Interviewer: The target is the addiction module toxin RelE, from Pseudomonadota.

Target sequence: MARVEWTKHALKQLKSIPGNYRKAISEKISMLQRYPALVANLDIKKMAGGEGEFRMRVGDYRVIYRIENGEPVVITIQRIARRTSTTY

Starting minibinder: EEKLDIKGYKKVKTMADLMAFFFRNMQVVEEMAKTDKKAKKALKVINKKQDEAVDAYNKKAKKNDKAEEELVEEFLEELVEELEEVEEQ

Modelled complex:
């Protein structure tokens, strides 16, 4: 099982997100503790840039996280942001 | 027709489970708080406790499974008490 950690920044971002999306996002983040199991059920891509960051898409939002290999594997939720037309 | 999922506490073992449990029940309390002052007050307390749980986890528990288990149990107990108060008339 992977250990899931929250940054204060990500927590603040999630709390500002509308309730229906907030619930869905938090539940998908909880599924990451099953890493590497269940990853195929999640909309995940590795981000360019070489920092070991990944993006999980949940509806209109992206969850950016890092994986630190070890025993246990540690997944740190870095930031949660909405995908908007202004970002593309 | 969403309801508080207080009995879901029995499945909470990790910090990740605790966070999902917080948000799942906070969504229900948030809806109740639109018309219920008791729920509105409880929502503020629950929000503060969630922040405290993350802070404590980051400071003490993230490198120690035993500390995580104790922290989760402590905050889970406090959250369940708040939710039971909100559910009561």
């Amino acid at each position: 099982m992977a250990r899931v950690e929250w940054t204060k920044h990500a927590l603040k971002q999630l709390k500002s997100i509308p309730g229906n999306y907030r619930k869905a996002i938090s539940e998908k983040i909880s599924m990451l503790q099953r890493y590497p199991a269940l990853v195929a059920n999640l909309d995940i891509k590795k981000m360019a840039g070489g920092e070991g960051e990944f993006r999980m898409r949940v509806g209109d939002y992206r969850v950016i996280y890092r994986i630190e290999n070890g025993e246990p594997v540690v997944i740190t939720i870095q930031r949660i942001a909405r995908r908007t037309s202004t970002t593309y | 027709e969403e309801k508080l999922d207080i009995k879901g506490y029995k499945k909470v073992k990790t910090m990740a489970d605790l966070m999902a449990f917080f948000f799942r029940n906070m969504q229900v309390v948030e809806e109740m708080a639109k018309t219920d002052k008791k729920a509105k007050k409880a929502l503020k307390v629950i929000n503060k406790k969630q922040d405290e749980a993350v802070d404590a986890y980051n400071k003490k528990a993230k490198k120690n499974d035993k500390a995580e288990e104790e922290l989760v149990e402590e905050f889970l107990e406090e959250l369940v008490e708040e939710l039971e108060e909100v559910e009561e008339q």

Designer: Every structure and binding effect here is a computed prediction, with no experimental measurement behind it.

Interviewer: What does Glu2Lys/Ala16Gly/Met19Asp/Phe23Trp do to the binder?

Designer: Predicted binding is sharply reduced, with no reliable pose. Glu2 originally pairs with target Lys23, Ala16 and Met19 lie against target Val4 and Trp6, and Phe23 rests among target Leu11, Leu14, Lys15, Arg22 and Ser26. Charge repulsion, lost packing or crowding could each be responsible.

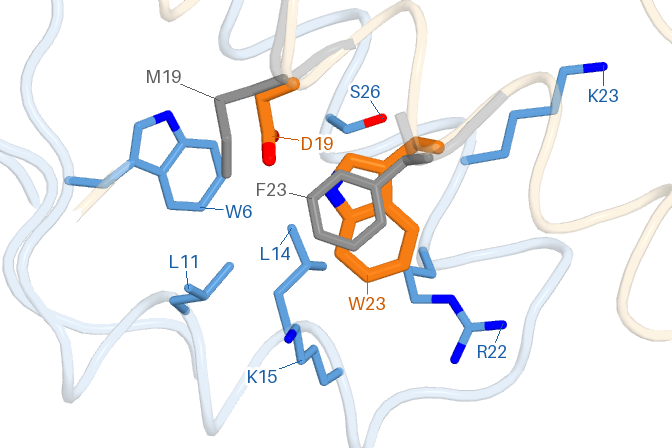
Phe23Trp and Met19Asp on the earlier pose near target Trp6, Leu11 and Leu14, with old side chains gray, new ones orange and target residues blue. Each close-up shows one of several predicted models, with close polar atoms joined by dashes; the description keeps to bonds found in a majority of the models.

Interviewer: And Glu2Pro/Lys13Arg/Phe23Tyr/Val54Ser?

Designer: The modelled interaction gets much weaker, and its geometry is uncertain. Proline cannot keep the salt bridge to target Lys23, and serine is a polar substitute for a valine touching target Leu11. The four effects cannot be separated here.

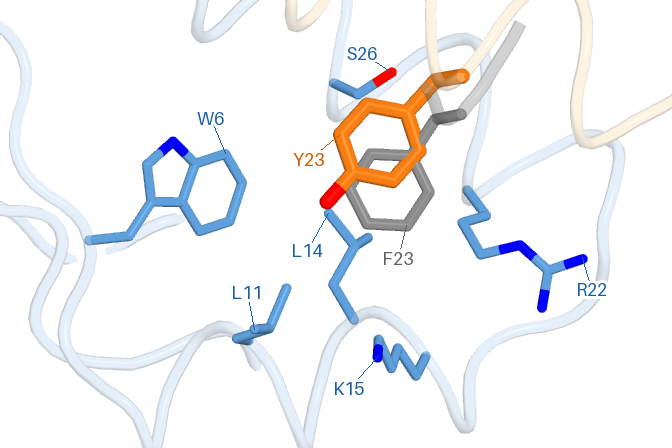
Phe23Tyr laid onto the earlier pose near target Leu11, Leu14 and Arg22.

Interviewer: What about Glu2Pro/Ala16Met?

Designer: Predicted binding is greatly reduced, without a dependable pose. Ala16, on the binder's second helix, fits against target Val4, Ser30 and Gln33. Methionine may be too long there, though the proline could also matter.

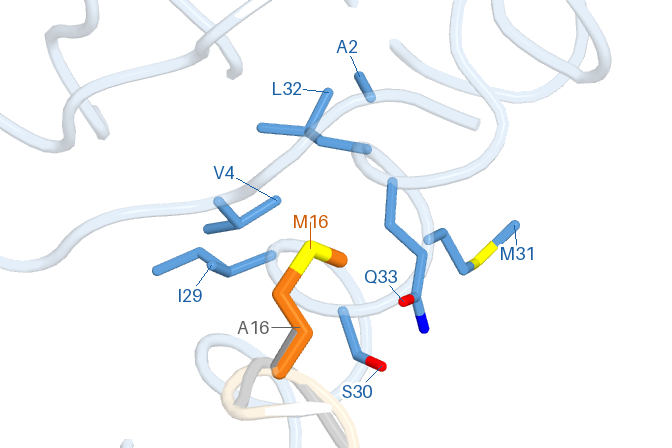
Ala16Met laid onto the earlier pose near target Val4, Ser30 and Gln33.

Interviewer: How does Ala16Leu/Lys63Glu fare?

Designer: The modelled interaction is far weaker, with no clear placement. Binder Lys63 only grazes target Arg3, so I suspect that leucine crowds the space around Ala16, although neither swap is isolated.

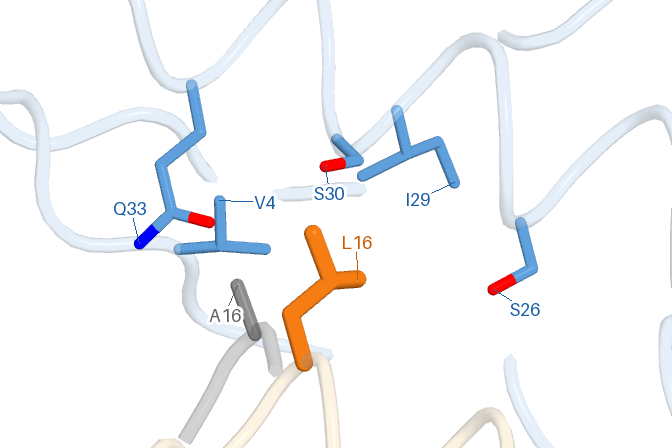
Ala16Leu with target Val4, Ser30 and Gln33.

Interviewer: What happens with Lys63Arg?

Designer: Predicted binding is essentially unchanged. This loop arginine forms a salt bridge with target Glu68 and touches target Val74, while binder Lys62 loses its backbone hydrogen bond to target Arg3. The gains and loss may cancel, and the starting design stays.

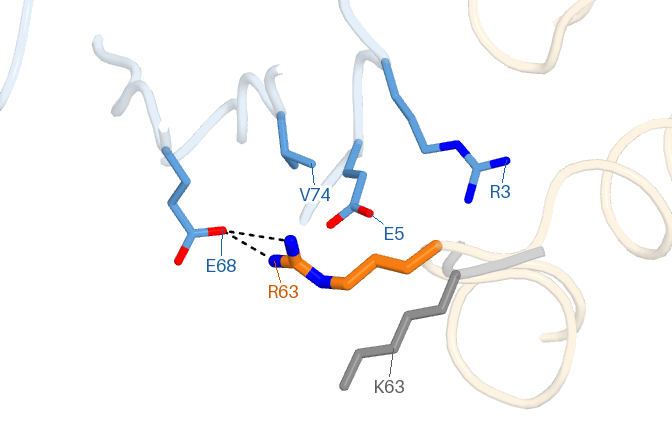
Lys63Arg with target Arg3, Glu5, Glu68 and Val74.

Interviewer: And Met19Trp/Glu30Arg?

Designer: The modelled interaction weakens severely, leaving no trustworthy pose. Binder Glu30 pairs with target Arg22, so the swap brings like charges together. Tryptophan may also be too bulky where Met19 meets target Trp6.

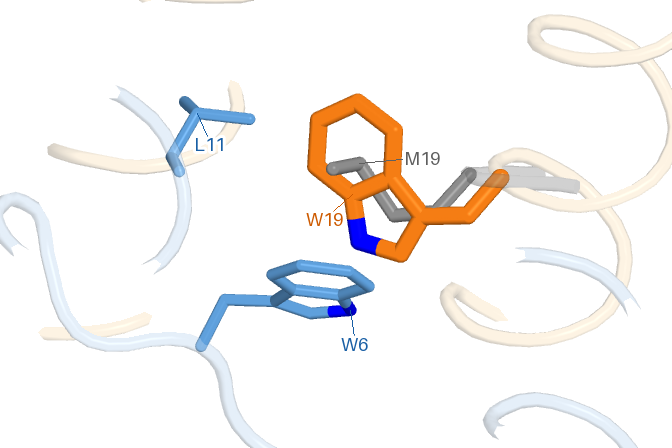
Met19Trp laid onto the earlier pose beside target Trp6 and Leu11.

Interviewer: What comes of Asp17Gln/Asp51Met/Val54Ala/Asp65Asn?

Designer: Predicted binding is heavily reduced, and the pose is unresolved. The binder's three aspartates contact target Gln33, Lys15 and Arg3, respectively, the last two through salt bridges. Neutral replacements cannot keep those bridges, and alanine offers target Leu11 less surface than valine.

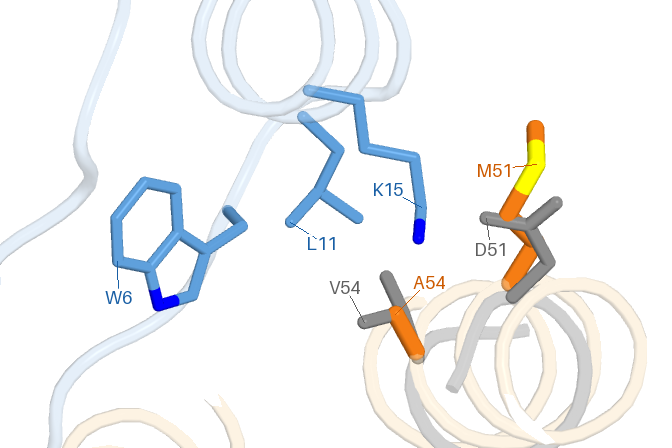
Asp51Met and Val54Ala with target Trp6, Leu11 and Lys15.

Interviewer: What does Asn64Asp do?

Designer: It leaves predicted binding about the same, so it isn't kept. Binder Asn64 has a backbone hydrogen bond with target Arg3, whereas aspartate only brushes that residue. A nearby opposite charge does not guarantee a salt bridge.

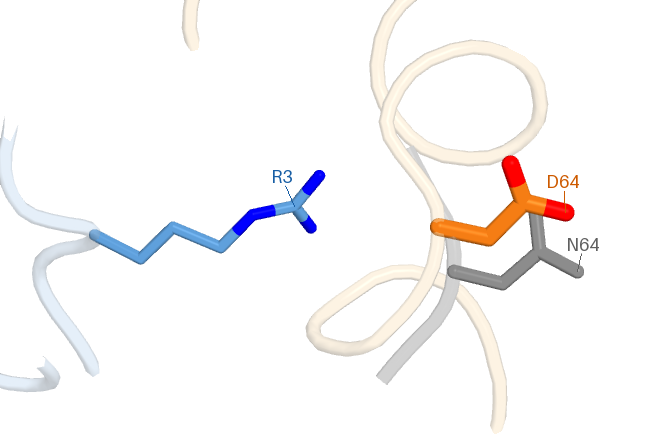
Asn64Asp beside target Arg3.

Interviewer: How about Asp17His/Asp51Trp/Tyr57Gln/Glu68Asp?

Designer: The modelled interaction gets much weaker, with no convincing pose. Tryptophan cannot replace Asp51's salt bridge to target Lys15, and glutamine removes the ring lying against target Glu5. The other swaps may disturb bonds to target Gln33 and Arg3.

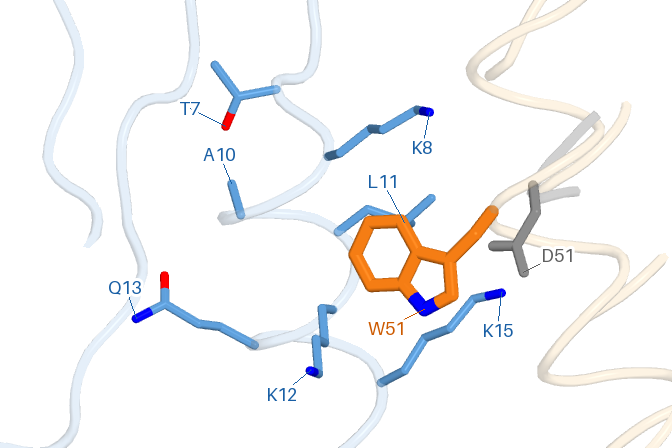
Asp51Trp laid onto the earlier pose near target Lys8, Leu11 and Lys15.

Interviewer: And Phe23Tyr alone?

Designer: Predicted binding is greatly improved, making this the best design so far. The ring's contacts narrow to target Leu14 and Arg22, while binder Thr14, Met15 and Met19 gain packing against target Gln33, Trp6 and Leu11, respectively. Some contacts from the binder's third helix go, including Asp55's salt bridge to target Lys8.

The hydroxyl may suit the polar edge of this hydrophobic patch and reseat the helix. Its companions in round two evidently masked the benefit.

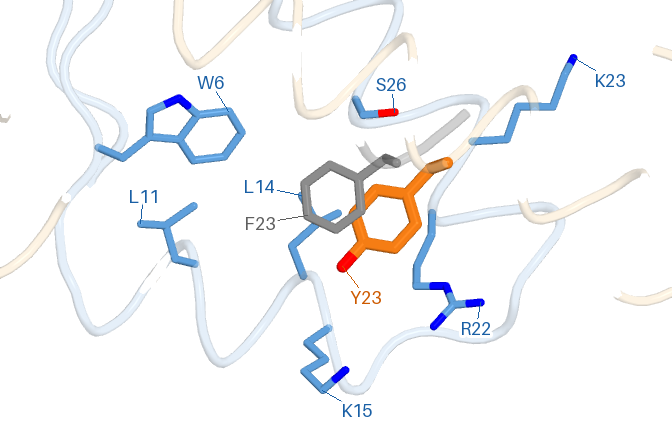
Phe23Tyr with target Trp6, Leu11, Leu14 and Arg22.

Interviewer: On that design, what does Gln27Arg/Glu30Gln/Tyr57Val/Asp65Ala do?

Designer: Predicted binding is strongly reduced, and no pose is dependable. The swaps remove the acids paired with target Arg22 and Arg3 and put a positive charge near target Lys23. They also remove binder Tyr57, which now hydrogen-bonds to target Trp6's backbone and lies against Trp6 and Leu11.

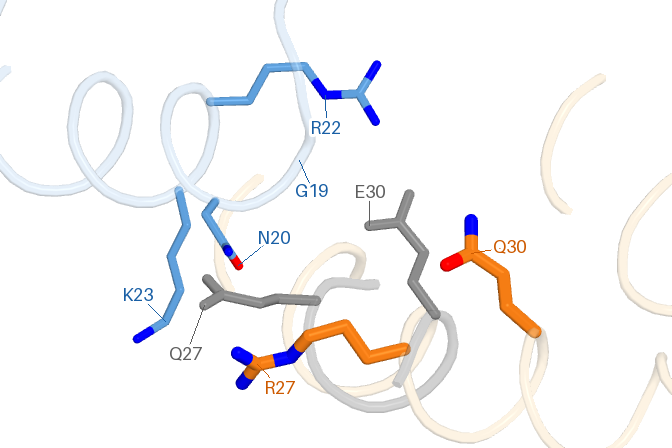
Gln27Arg and Glu30Gln near target Arg22 and Lys23.

Interviewer: What about Ala20Val/Gln27Tyr?

Designer: The modelled interaction becomes far weaker, with an uncertain pose. Binder Ala20 sits against target Ser26 and Glu27, where a branched side chain may not fit. Binder Gln27 has only glancing contacts, but tyrosine could add crowding.

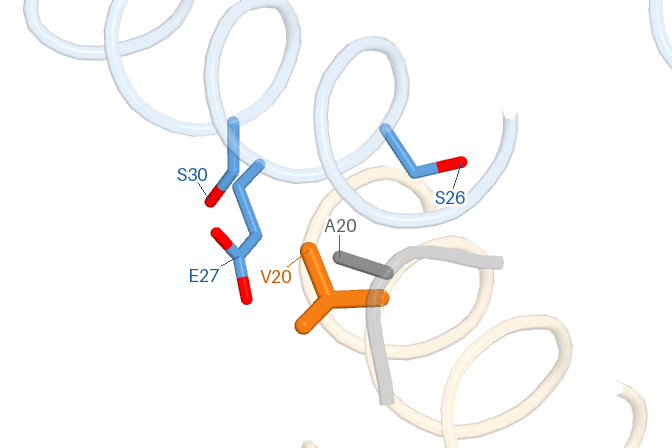
Ala20Val with target Ser26, Glu27 and Ser30.

Interviewer: And Glu1Thr/Asp17Leu/Ala20Val/Asn47Gln?

Designer: Predicted binding is sharply reduced, with no settled placement. Binder positions 1 and 47 have no steady target contact, so suspicion falls on the valine and on leucine, which cannot make Asp17's hydrogen bonds to target Ser30 and Gln33.

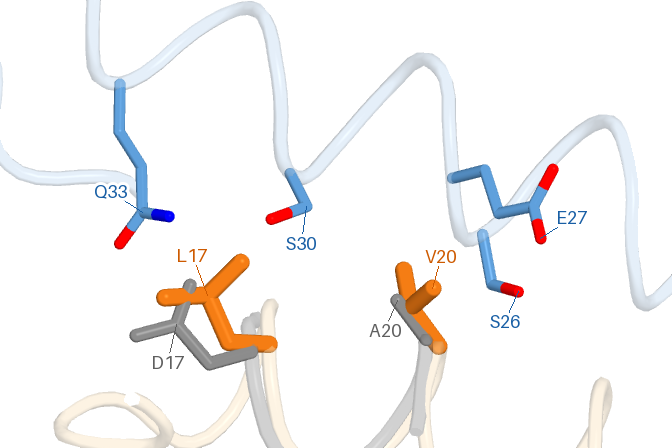
Ala20Val and Asp17Leu laid onto the earlier pose near target Ser26, Glu27, Ser30 and Gln33.

Interviewer: How does Tyr23Phe/Gln27Gly/Thr35Lys/Glu69Lys turn out?

Designer: The modelled interaction gets weaker. The pose shifts and phenylalanine regains its original contacts, while the binder loses Met15's packing on target Trp6 and Asp17's bond to target Ser30. Neither new lysine steadily touches the target. This fits a preference for tyrosine, though glycine may also loosen the helix.

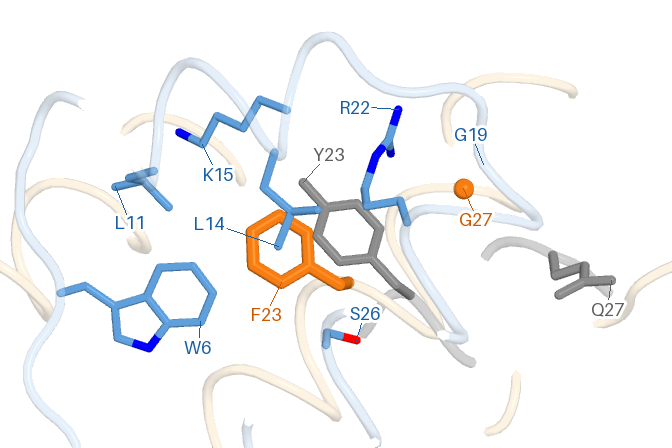
Tyr23Phe and Gln27Gly with target Leu11, Leu14, Gly19 and Arg22.

Interviewer: What happens with Gln27Glu/Asn58Leu?

Designer: Predicted binding is improved, and both swaps join the best design so far. Glutamate turns a marginal contact into a salt bridge with target Lys23. Leucine keeps asparagine's contact with target Lys8 and adds hydrophobic packing on Leu11. Either or both could explain the gain.

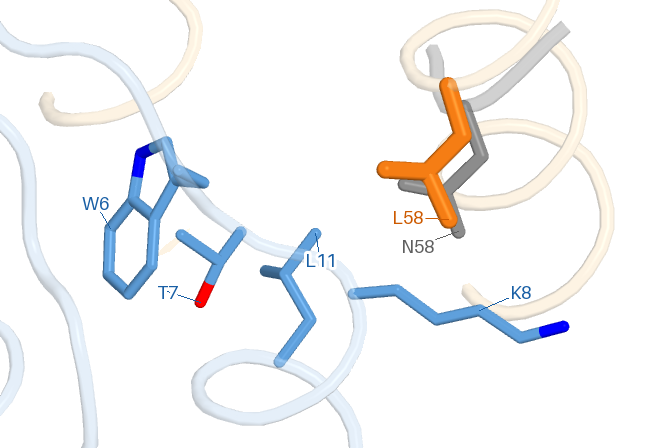
Asn58Leu with target Trp6, Lys8 and Leu11.

Interviewer: And Ala16Ser/Val54Met/Tyr57Arg/Asp65Tyr?

Designer: The modelled interaction weakens drastically, without a credible pose. Arginine replaces the ring against target Trp6 and Leu11, and the binder gives up Asp65's salt bridge to target Arg3. Serine and methionine may also fit poorly against target Val4 and Leu11.

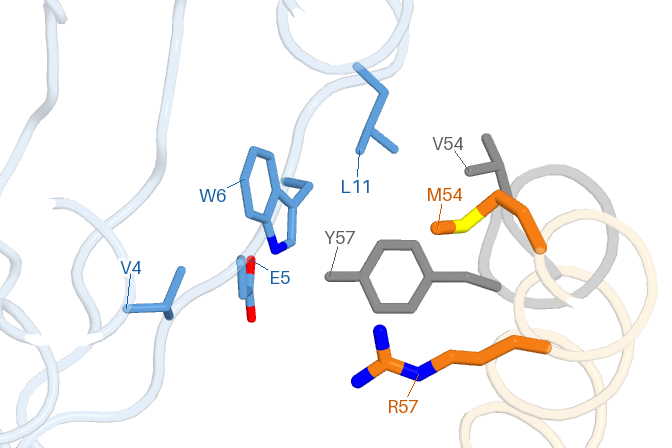
Tyr57Arg and Val54Met laid onto the earlier pose near target Trp6 and Leu11.

Interviewer: What does Tyr57Phe do by itself?

Designer: Predicted binding is reduced. The ring still touches target Trp6 but loses the hydrogen bond to its backbone and the contact with Leu11. Binder Met15 and Met19 also leave Trp6, and new hydrogen bonds from binder Lys62 and Lys63 do not compensate. The hydroxyl probably positions this whole cluster.

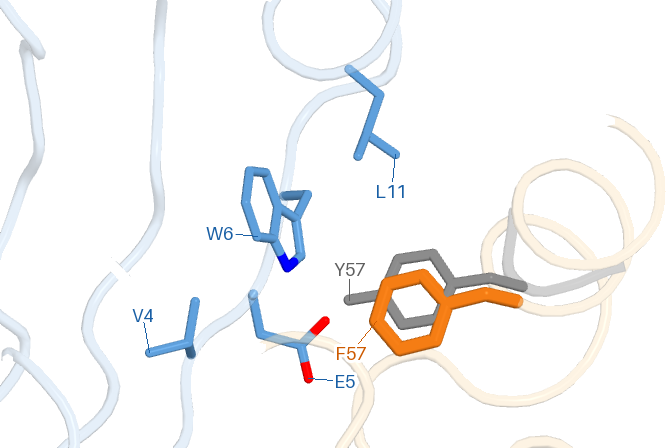
Tyr57Phe with target Glu5, Trp6 and Leu11.

Interviewer: What about Lys7Ala/Tyr9Arg/Met15Phe/Asp65Ala?

Designer: The modelled interaction gets stronger, and all four swaps enter the best design so far. Phe15 reaches both target Trp6 and Leu11, where methionine touched only Trp6. Ala65 gives up the salt bridge to target Arg3, but binder Ala61 gains a backbone bond there, and binder Lys63 pairs with target Glu5. Binder positions 7 and 9 make no steady contact. The aromatic packing is a plausible cause, though it isn't isolated.

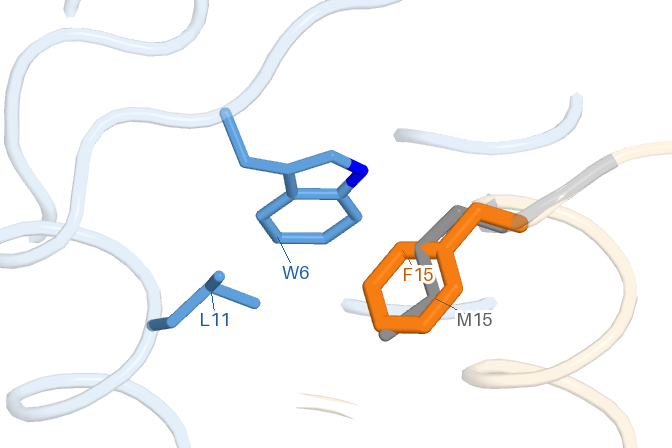
Met15Phe with target Trp6 and Leu11.

Interviewer: And Phe15Tyr/Ala20Asp/Tyr57Phe/Lys63Met?

Designer: Predicted binding is greatly reduced, with no reliable pose. Tyr57Phe is already unfavorable alone. Beyond that, aspartate faces the like-charged target Glu27, methionine cannot pair with target Glu5, and Tyr15 brings a hydroxyl to a hydrophobic patch.

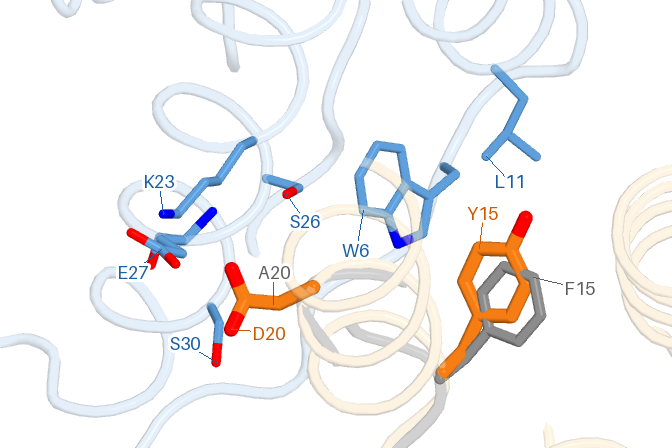
Ala20Asp and Phe15Tyr laid onto the earlier pose near target Trp6, Leu11, Ser26 and Glu27.

Interviewer: Which design is best overall?

Designer: The one from round eighteen, carrying Lys7Ala/Tyr9Arg/Met15Phe/Phe23Tyr/Gln27Glu/Asn58Leu/Asp65Ala. Its predicted binding is greatly improved over the start, and its interface is modelled with confidence.

Final sequence: EEKLDIAGRKKVKTFADLMAFFYRNMEVVEEMAKTDKKAKKALKVINKKQDEAVDAYLKKAKKNAKAEEELVEEFLEELVEELEEVEEQ

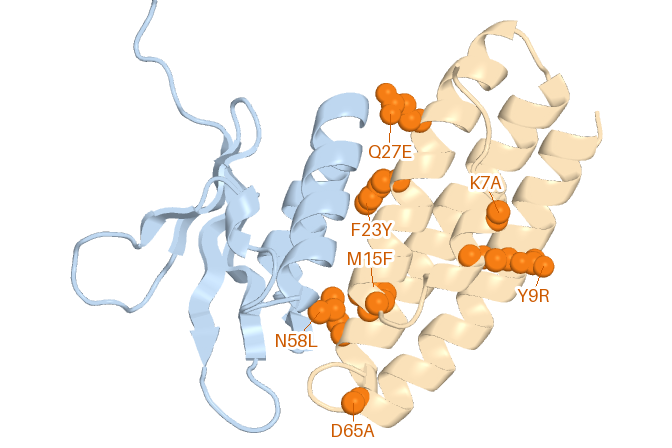
The final complex, with the target pale blue, the binder pale orange and side chains that differ from the start as orange spheres.

Interviewer: What does this target want from a binder?

Designer: The predictions favor hydrophobic packing around target Trp6 and Leu11, supplied by binder Phe15, Met19, Val54, Tyr57 and Leu58. The clearest evidence is for two binder tyrosines, each preferred to phenylalanine in a single swap: Tyr23 against target Leu14 and Arg22, and Tyr57 bonded to target Trp6's backbone.

Around that core, they favor complementary charges. Binder Glu27, Glu30, Asp51 and Glu68 meet target Lys23, Arg22, Lys15 and Arg3, respectively, while binder Arg24 and Lys63 meet target Glu27 and Glu5. Binder Thr14 and Asp17 supply hydrogen bonds at target Gln33, with Asp17 also reaching Ser30.

They also favor keeping alanine at binder positions 16 and 20 and avoiding like charges face to face, although that evidence comes from combined swaps. Extra salt bridges in the binder's loop around position 63 are no sure gain, so the predictions favor preserving the close packing and both tyrosine hydroxyls first.